# Fitting a minibinder to the helical face of a Bacteroidota RNA-binding protein

The binder covers a largely helical surface of an RNA-binding protein from an unclassified Bacteroidota bacterium. Leucines, methionines and phenylalanines run along this surface, flanked by charged side chains.

Target sequence: MSDELKLKLLLKMMFREMSLDRRFQETKVYGIWESTVGEAVAKRTQNLRVQNGTLYVSVDSSVLRSELQYAKYRLIRLLNSKMRSDAIKDIVFH

Starting binder, a 70-residue minibinder with four helices: MTEKEALDVLRKEIVKAMRKVLKPGEQRYYIRVLGKLSDEQLKKIFREALKEKYPQYTDEDIDLFIKHVR

Backbone model:
Amino acid sequence: MSDELKLKLLLKMMFREMSLDRRFQETKVYGIWESTVGEAVAKRTQNLRVQNGTLYVSVDSSVLRSELQYAKYRLIRLLNSKMRSDAIKDIVFH
Amino acid sequence: MTEKEALDVLRKEIVKAMRKVLKPGEQRYYIRVLGKLSDEQLKKIFREALKEKYPQYTDEDIDLFIKHVR
């Protein structure tokens, strides 16, 4: 068995330790953010990062931040519905 | 972040996982094998392993993951 094949088999065994399935599901949010919130909101999003089920969103308007905060749980449902998963548990706006 | 920087992060993540699950002798061997791989070889092997373990993942999903790896 080649060294490369041994490495590939090890990687497959380690994917759970690396939390890869969960991290892949979380990462899908980056691909669907604009289609979920609309172009106007997406253009005002300065940073978007998911970690451990929490989506961290930086926006450049305090009024927009307050509006998004008010709609938080609906946004979580929309994002997860679009991703066909439950990867997003919470959103933090800054 | 460039693809090179993202693959460097991925290498570090893999080594971190190796240290958690392997005995020291095994760690040295697999870290050496990983270190011999070019970035293209690593990307190919990682993609193959993911598709074999999780057939539902597309190349787009994998590319998006690599682009945003910590």

All structures and binding changes here come from a model's predictions, not from measurement. Each step makes replacements in the binder and compares the result with the current lead, initially the starting design. Residues belong to the binder unless identified as the target's.

## Step 1: K53A/F65L

The K53A/F65L variant shows poorer predicted binding. In helix 3, A53 still touches target F15. In helix 4, F65 lies against target L20, R23 and F24, whereas the smaller leucine misses L20. Thinner hydrophobic packing may explain the decline.

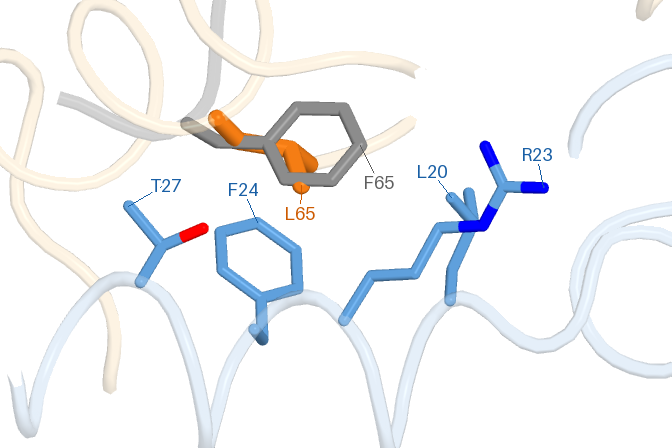
F65L beside target L20, R23, F24 and T27, with the old side chain gray, the new one orange and target residues blue. Here and below, any dashes link polar atoms that lie close in one sampled model; the text counts only contacts that most of the models share.

## Step 2: M18Q/F65W

When M18Q/F65W is introduced, predicted binding weakens. W65 keeps the phenylalanine's partners and adds target T27. In helix 1, however, polar Q18 only grazes target L10 and M14, nonpolar residues that the methionine covers.

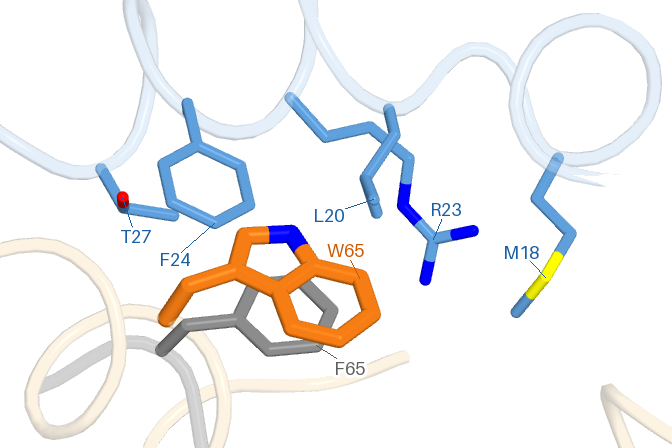
F65W with target M18, L20, R23, F24 and T27.

## Step 3: E52Q/D61N

The modelled effect of E52Q/D61N on binding is detrimental. E52, in helix 3, forms salt bridges with target K8 and K12, while neutral glutamine retains only packing and a hydrogen bond with K12. Position 61 touches target F24 either way, so the lost charge pairing is the likelier cause.

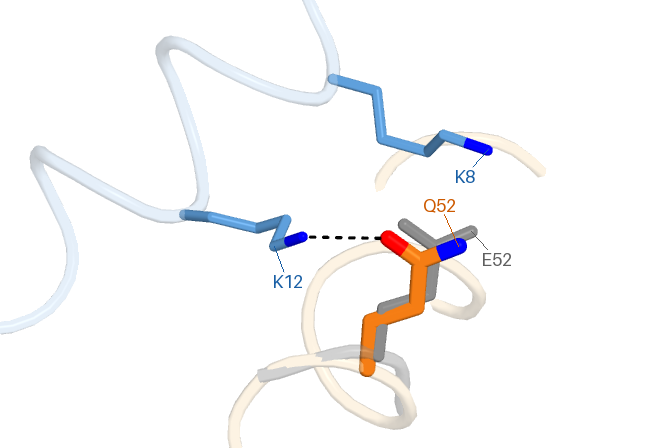
E52Q with target K8 and K12.

## Step 4: F46L/V69T

The F46L/V69T variant is expected to bind less well and is dropped. In helix 3, F46 spans target F15 and L20, but leucine reaches only F15, probably leaving this hydrophobic patch underfilled. Position 69 merely brushes target R23 in both forms.

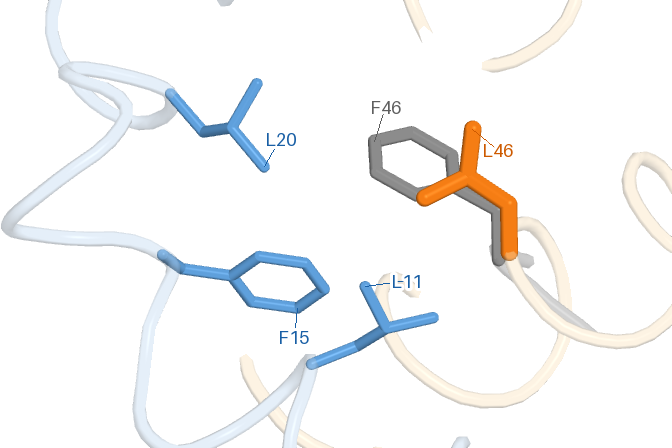
F46L with target L11, F15 and L20.

## Step 5: L37I/L50M

The L37I/L50M pair spares predicted affinity, and the current lead stands. Flexible M50 preserves the leucine's hydrophobic contacts with target F15, L20 and F24. Loop residue 37 loosens its contact with target E4, while Q41 gains a hydrogen bond there.

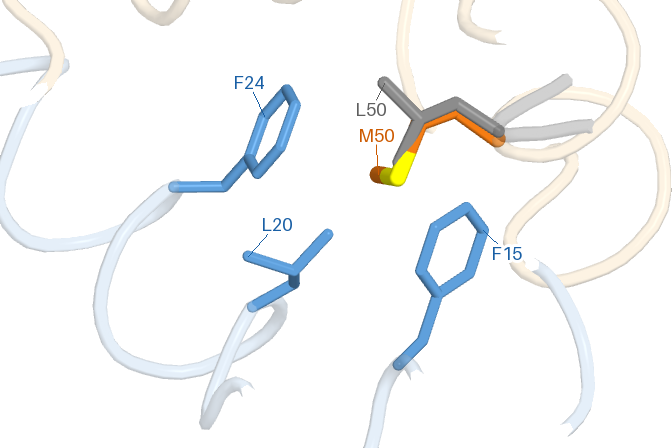
L50M with target F15, L20 and F24.

## Step 6: E13I/F65R

The E13I/F65R variant shows weaker computed binding. I13, in helix 1, trades a salt bridge with target R23 for packing against target M18. R65 loses target L20 and brings a positive charge close to R23. That arginine thus loses a partner and probably faces repulsion.

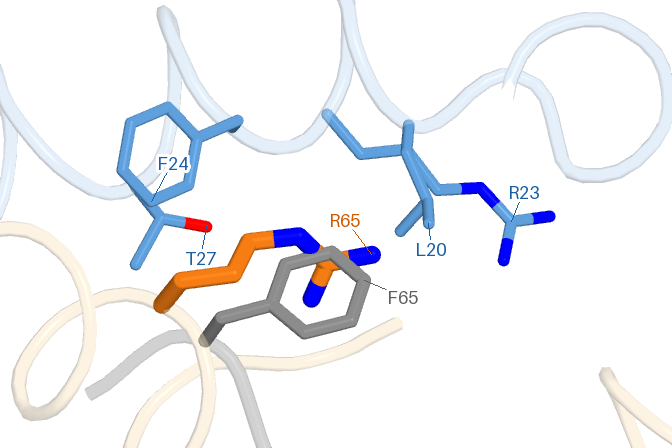
F65R with target L20, R23, F24 and T27.

## Step 7: A17L/H68V

With A17L/H68V in the current lead, predicted binding declines. L17 adds target E17 to the alanine's partners, target M14 and M18, but binder K20 loses its salt bridge with E17, perhaps through crowding. In helix 4, V68 touches target T27 in place of target Y30.

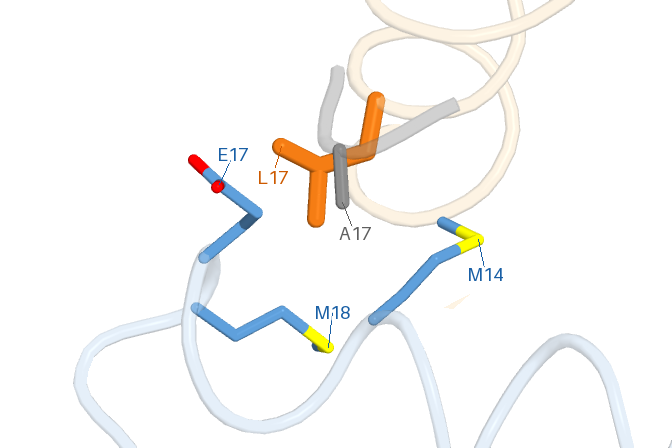
A17L with target M14, E17 and M18.

## Step 8: K36F/Y54D

The predicted effect of K36F/Y54D is neutral, so neither replacement is kept. Position 36 has no lasting target contact in either form. D54 gives up the tyrosine's packing against target F15 and D21, suggesting that this loop contact is dispensable.

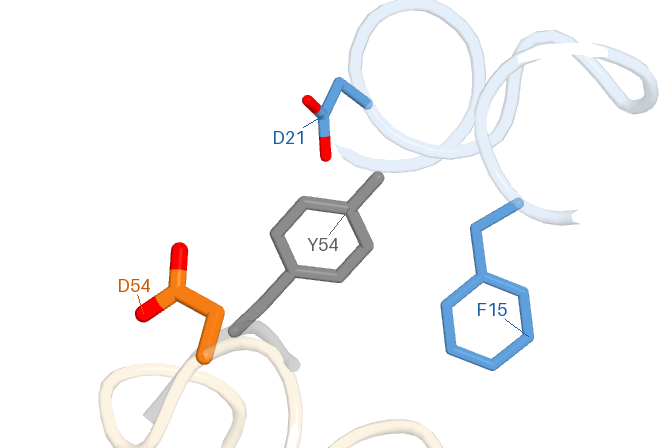
Y54D with target F15 and D21.

## Step 9: I45E/A49D

The I45E/A49D variant is predicted to bind far worse. These helix 3 positions gain salt bridges, E45 with target K8 and D49 with target K12. Yet the carboxylates also lie against target L11 and F15, respectively. Stripping water from charges beside nonpolar residues probably costs more than the bridges repay.

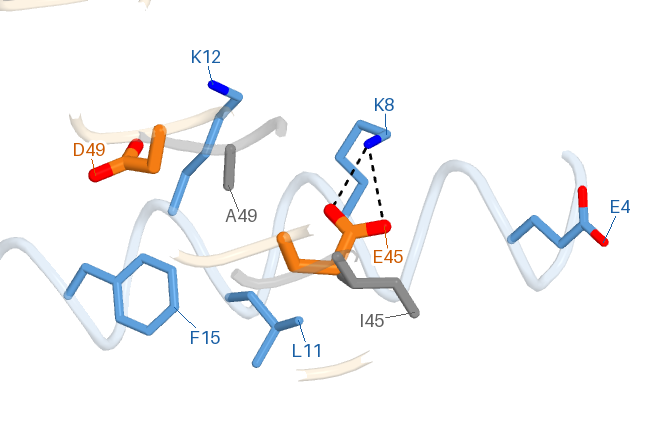
I45E and A49D with target E4, K8, L11, K12 and F15.

## Step 10: L34G/I45L

The L34G/I45L pair leaves modelled affinity about the same and is set aside. Position 34, in helix 2, hardly meets target L7 before or after. L45 shifts from target E4 and K8 to L7, K8 and L11, a setting that suits another aliphatic side chain.

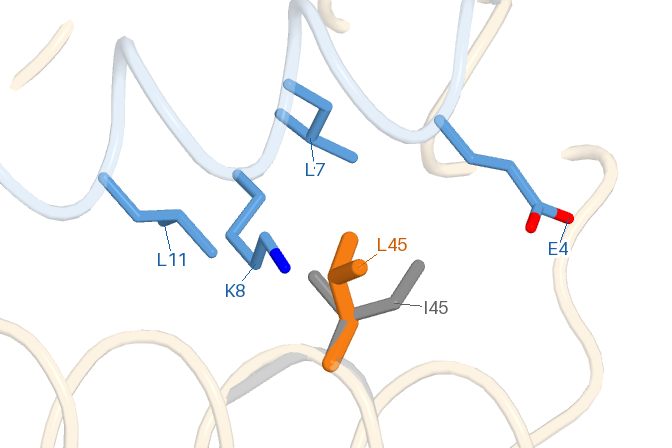
I45L with target E4, L7, K8 and L11.

## Step 11: K53Y/R70K

The K53Y/R70K variant shows poorer predicted binding. Y53 keeps target F15, adds packing against target K12 and hydrogen-bonds to target R16. Terminal K70 loses both the arginine's packing against target R49 and its like-charge clash. These contacts do not readily explain the decline.

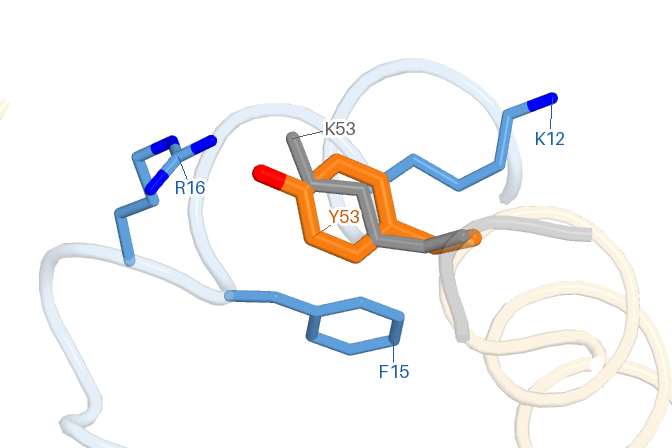
K53Y with target K12, F15 and R16.

## Step 12: M18R/Y57W

When M18R/Y57W is introduced, computed binding weakens. R18 loses target L10 and scarcely touches target M14, again suggesting that this site prefers a nonpolar residue. In the loop before helix 4, W57 keeps target F24 and gains L20, but forfeits the tyrosine's hydrogen bond to target D21.

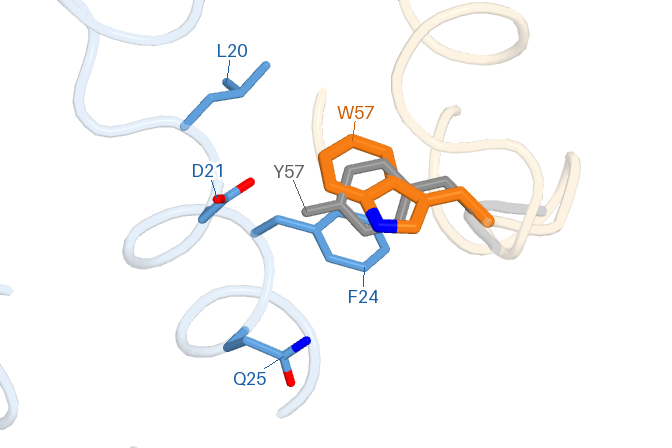
Y57W with target L20, D21, F24 and Q25.

## Step 13: L50V/Y57E

The predicted effect of L50V/Y57E on binding is favorable, and this variant becomes the current lead. V50 releases target L20 but keeps F15 and F24. E57 still lies against F24 and exchanges the bond to target D21 for a hydrogen bond to target Q25 and a salt bridge with target K28. These polar links plausibly drive the gain, although neither replacement is tested alone.

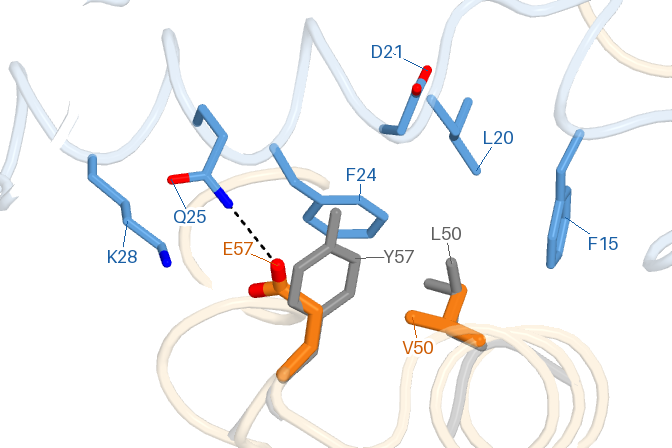
Y57E and L50V with target F15, L20, D21, F24, Q25 and K28.

## Step 14: F46M/F65Y

The F46M/F65Y variant is expected to bind much worse and is discarded. M46 still meets target F15 and L20, and Y65 still meets target L20, R23 and F24. Elsewhere, the K20 salt bridge to target E17 and the E57 hydrogen bond to target Q25 disappear. The unchanged local partners leave so large a loss unexplained.

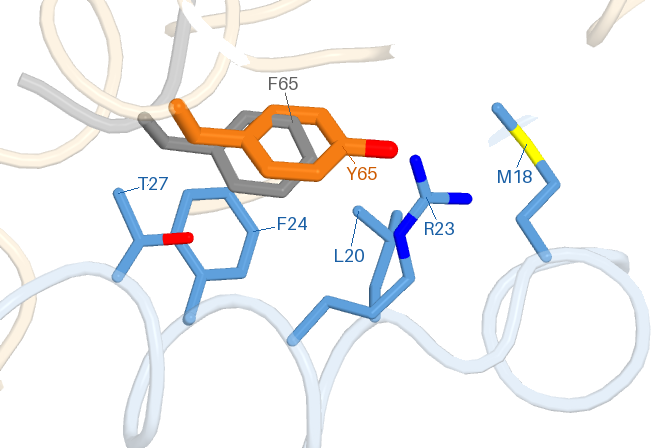
F65Y with target M18, L20, R23, F24 and T27.

## Step 15: L37A/A49I

The L37A/A49I pair sharply compromises predicted affinity. A37 loses target E4. I49 adds target K8 and L11 to the alanine's partners, K12 and F15, while binder A17 and M18 both lose target M14. The extra bulk may wedge the surfaces apart.

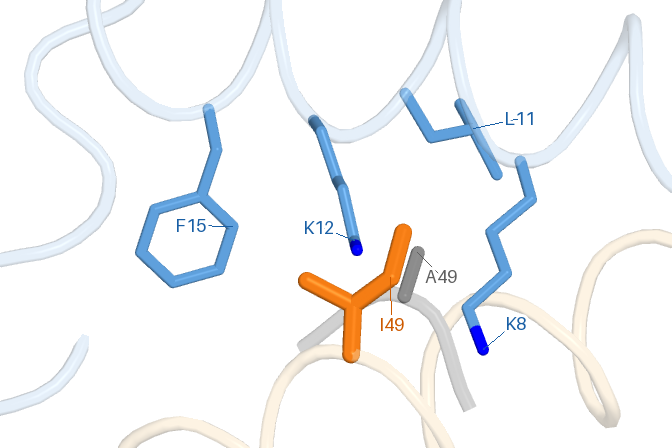
A49I with target K8, L11, K12 and F15.

## Step 16: L37A/R70D

The L37A/R70D variant shows better predicted binding and becomes the current lead. D70 turns the like-charge encounter with target R49 into a salt bridge. A37 makes no stable contact, but K44 now pairs with target E4. Because L37A also appears in step 15, the comparison implicates A49I in that loss and suggests that the charge reversal helps here.

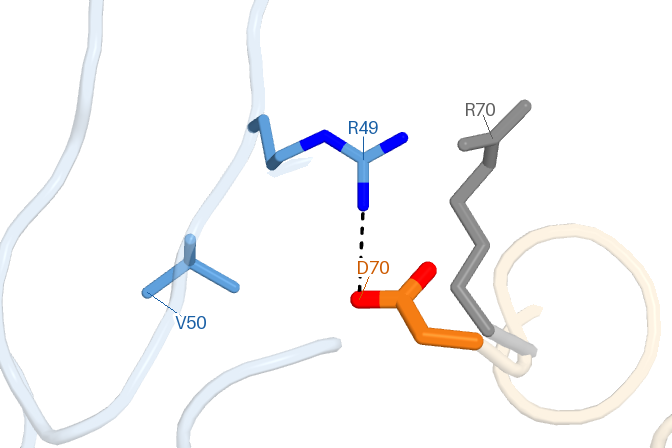
R70D with target R49 and V50.

## Step 17: V33K/V50I

Adding V33K/V50I to the current lead weakens modelled binding. In helix 2, K33 gains a salt bridge with target D3 but loses the valine's packing against target L7. I50 keeps target F15 and exchanges F24 for L20. Either lost hydrophobic contact could be responsible.

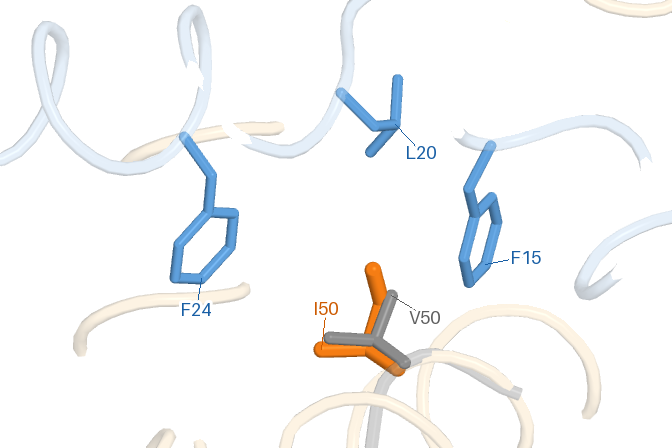
V50I with target F15, L20 and F24.

## Step 18: K16E/A17V

The computed effect of K16E/A17V is neutral, and the current lead stays. Position 16 has no persistent target contact either way. V17 keeps target M14 and swaps target M18 for E17, so a modest increase in size appears tolerable.

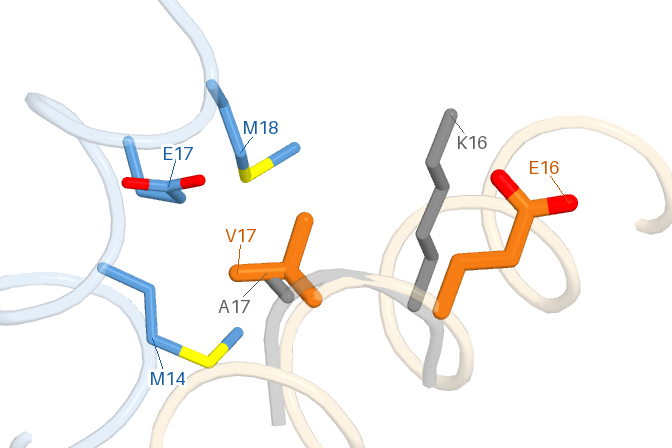
A17V and K16E with target M14, E17 and M18.

## The resulting design

The best design comes from step 16 and carries L37A/L50V/Y57E/R70D. It is predicted to bind far better than the starting design, with a confidently modelled interface.

Final binder: MTEKEALDVLRKEIVKAMRKVLKPGEQRYYIRVLGKASDEQLKKIFREAVKEKYPQETDEDIDLFIKHVD

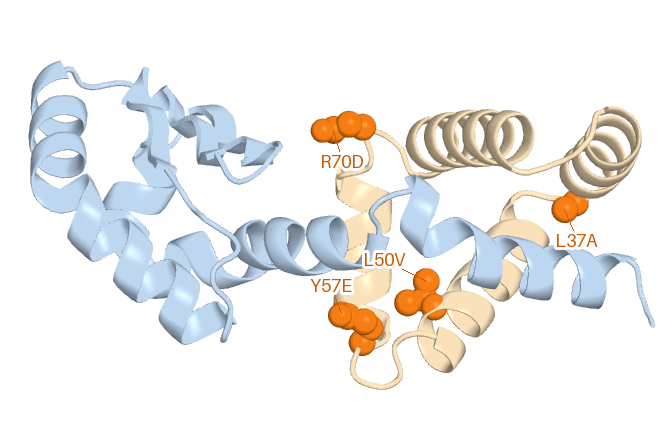
The final complex, with the target pale blue, the binder pale orange and side chains that differ from the start as orange spheres.

## What this target wants from a binder

The predictions favor a closely fitted hydrophobic center, though paired replacements make each assignment an inference. Binder F46 and F65 cover the target's F15, L20 and F24 patch, and every variant that changes either phenylalanine fares worse. V50 completes that packing. Nonpolar M18, V33 and I45 cover target L7, L10 and M14, and position 49 is best left as a small alanine.

Around this center, the predictions favor complementary charges: binder E13 opposite target R23, K20 opposite E17, E52 opposite K8 and K12, E57 opposite K28, and D70 opposite R49. They disfavor charged or polar residues on the hydrophobic strip, bulk at position 49, and positive charge beside the target's arginines. A new salt bridge looks most useful at the rim, where it can form without sacrificing central packing.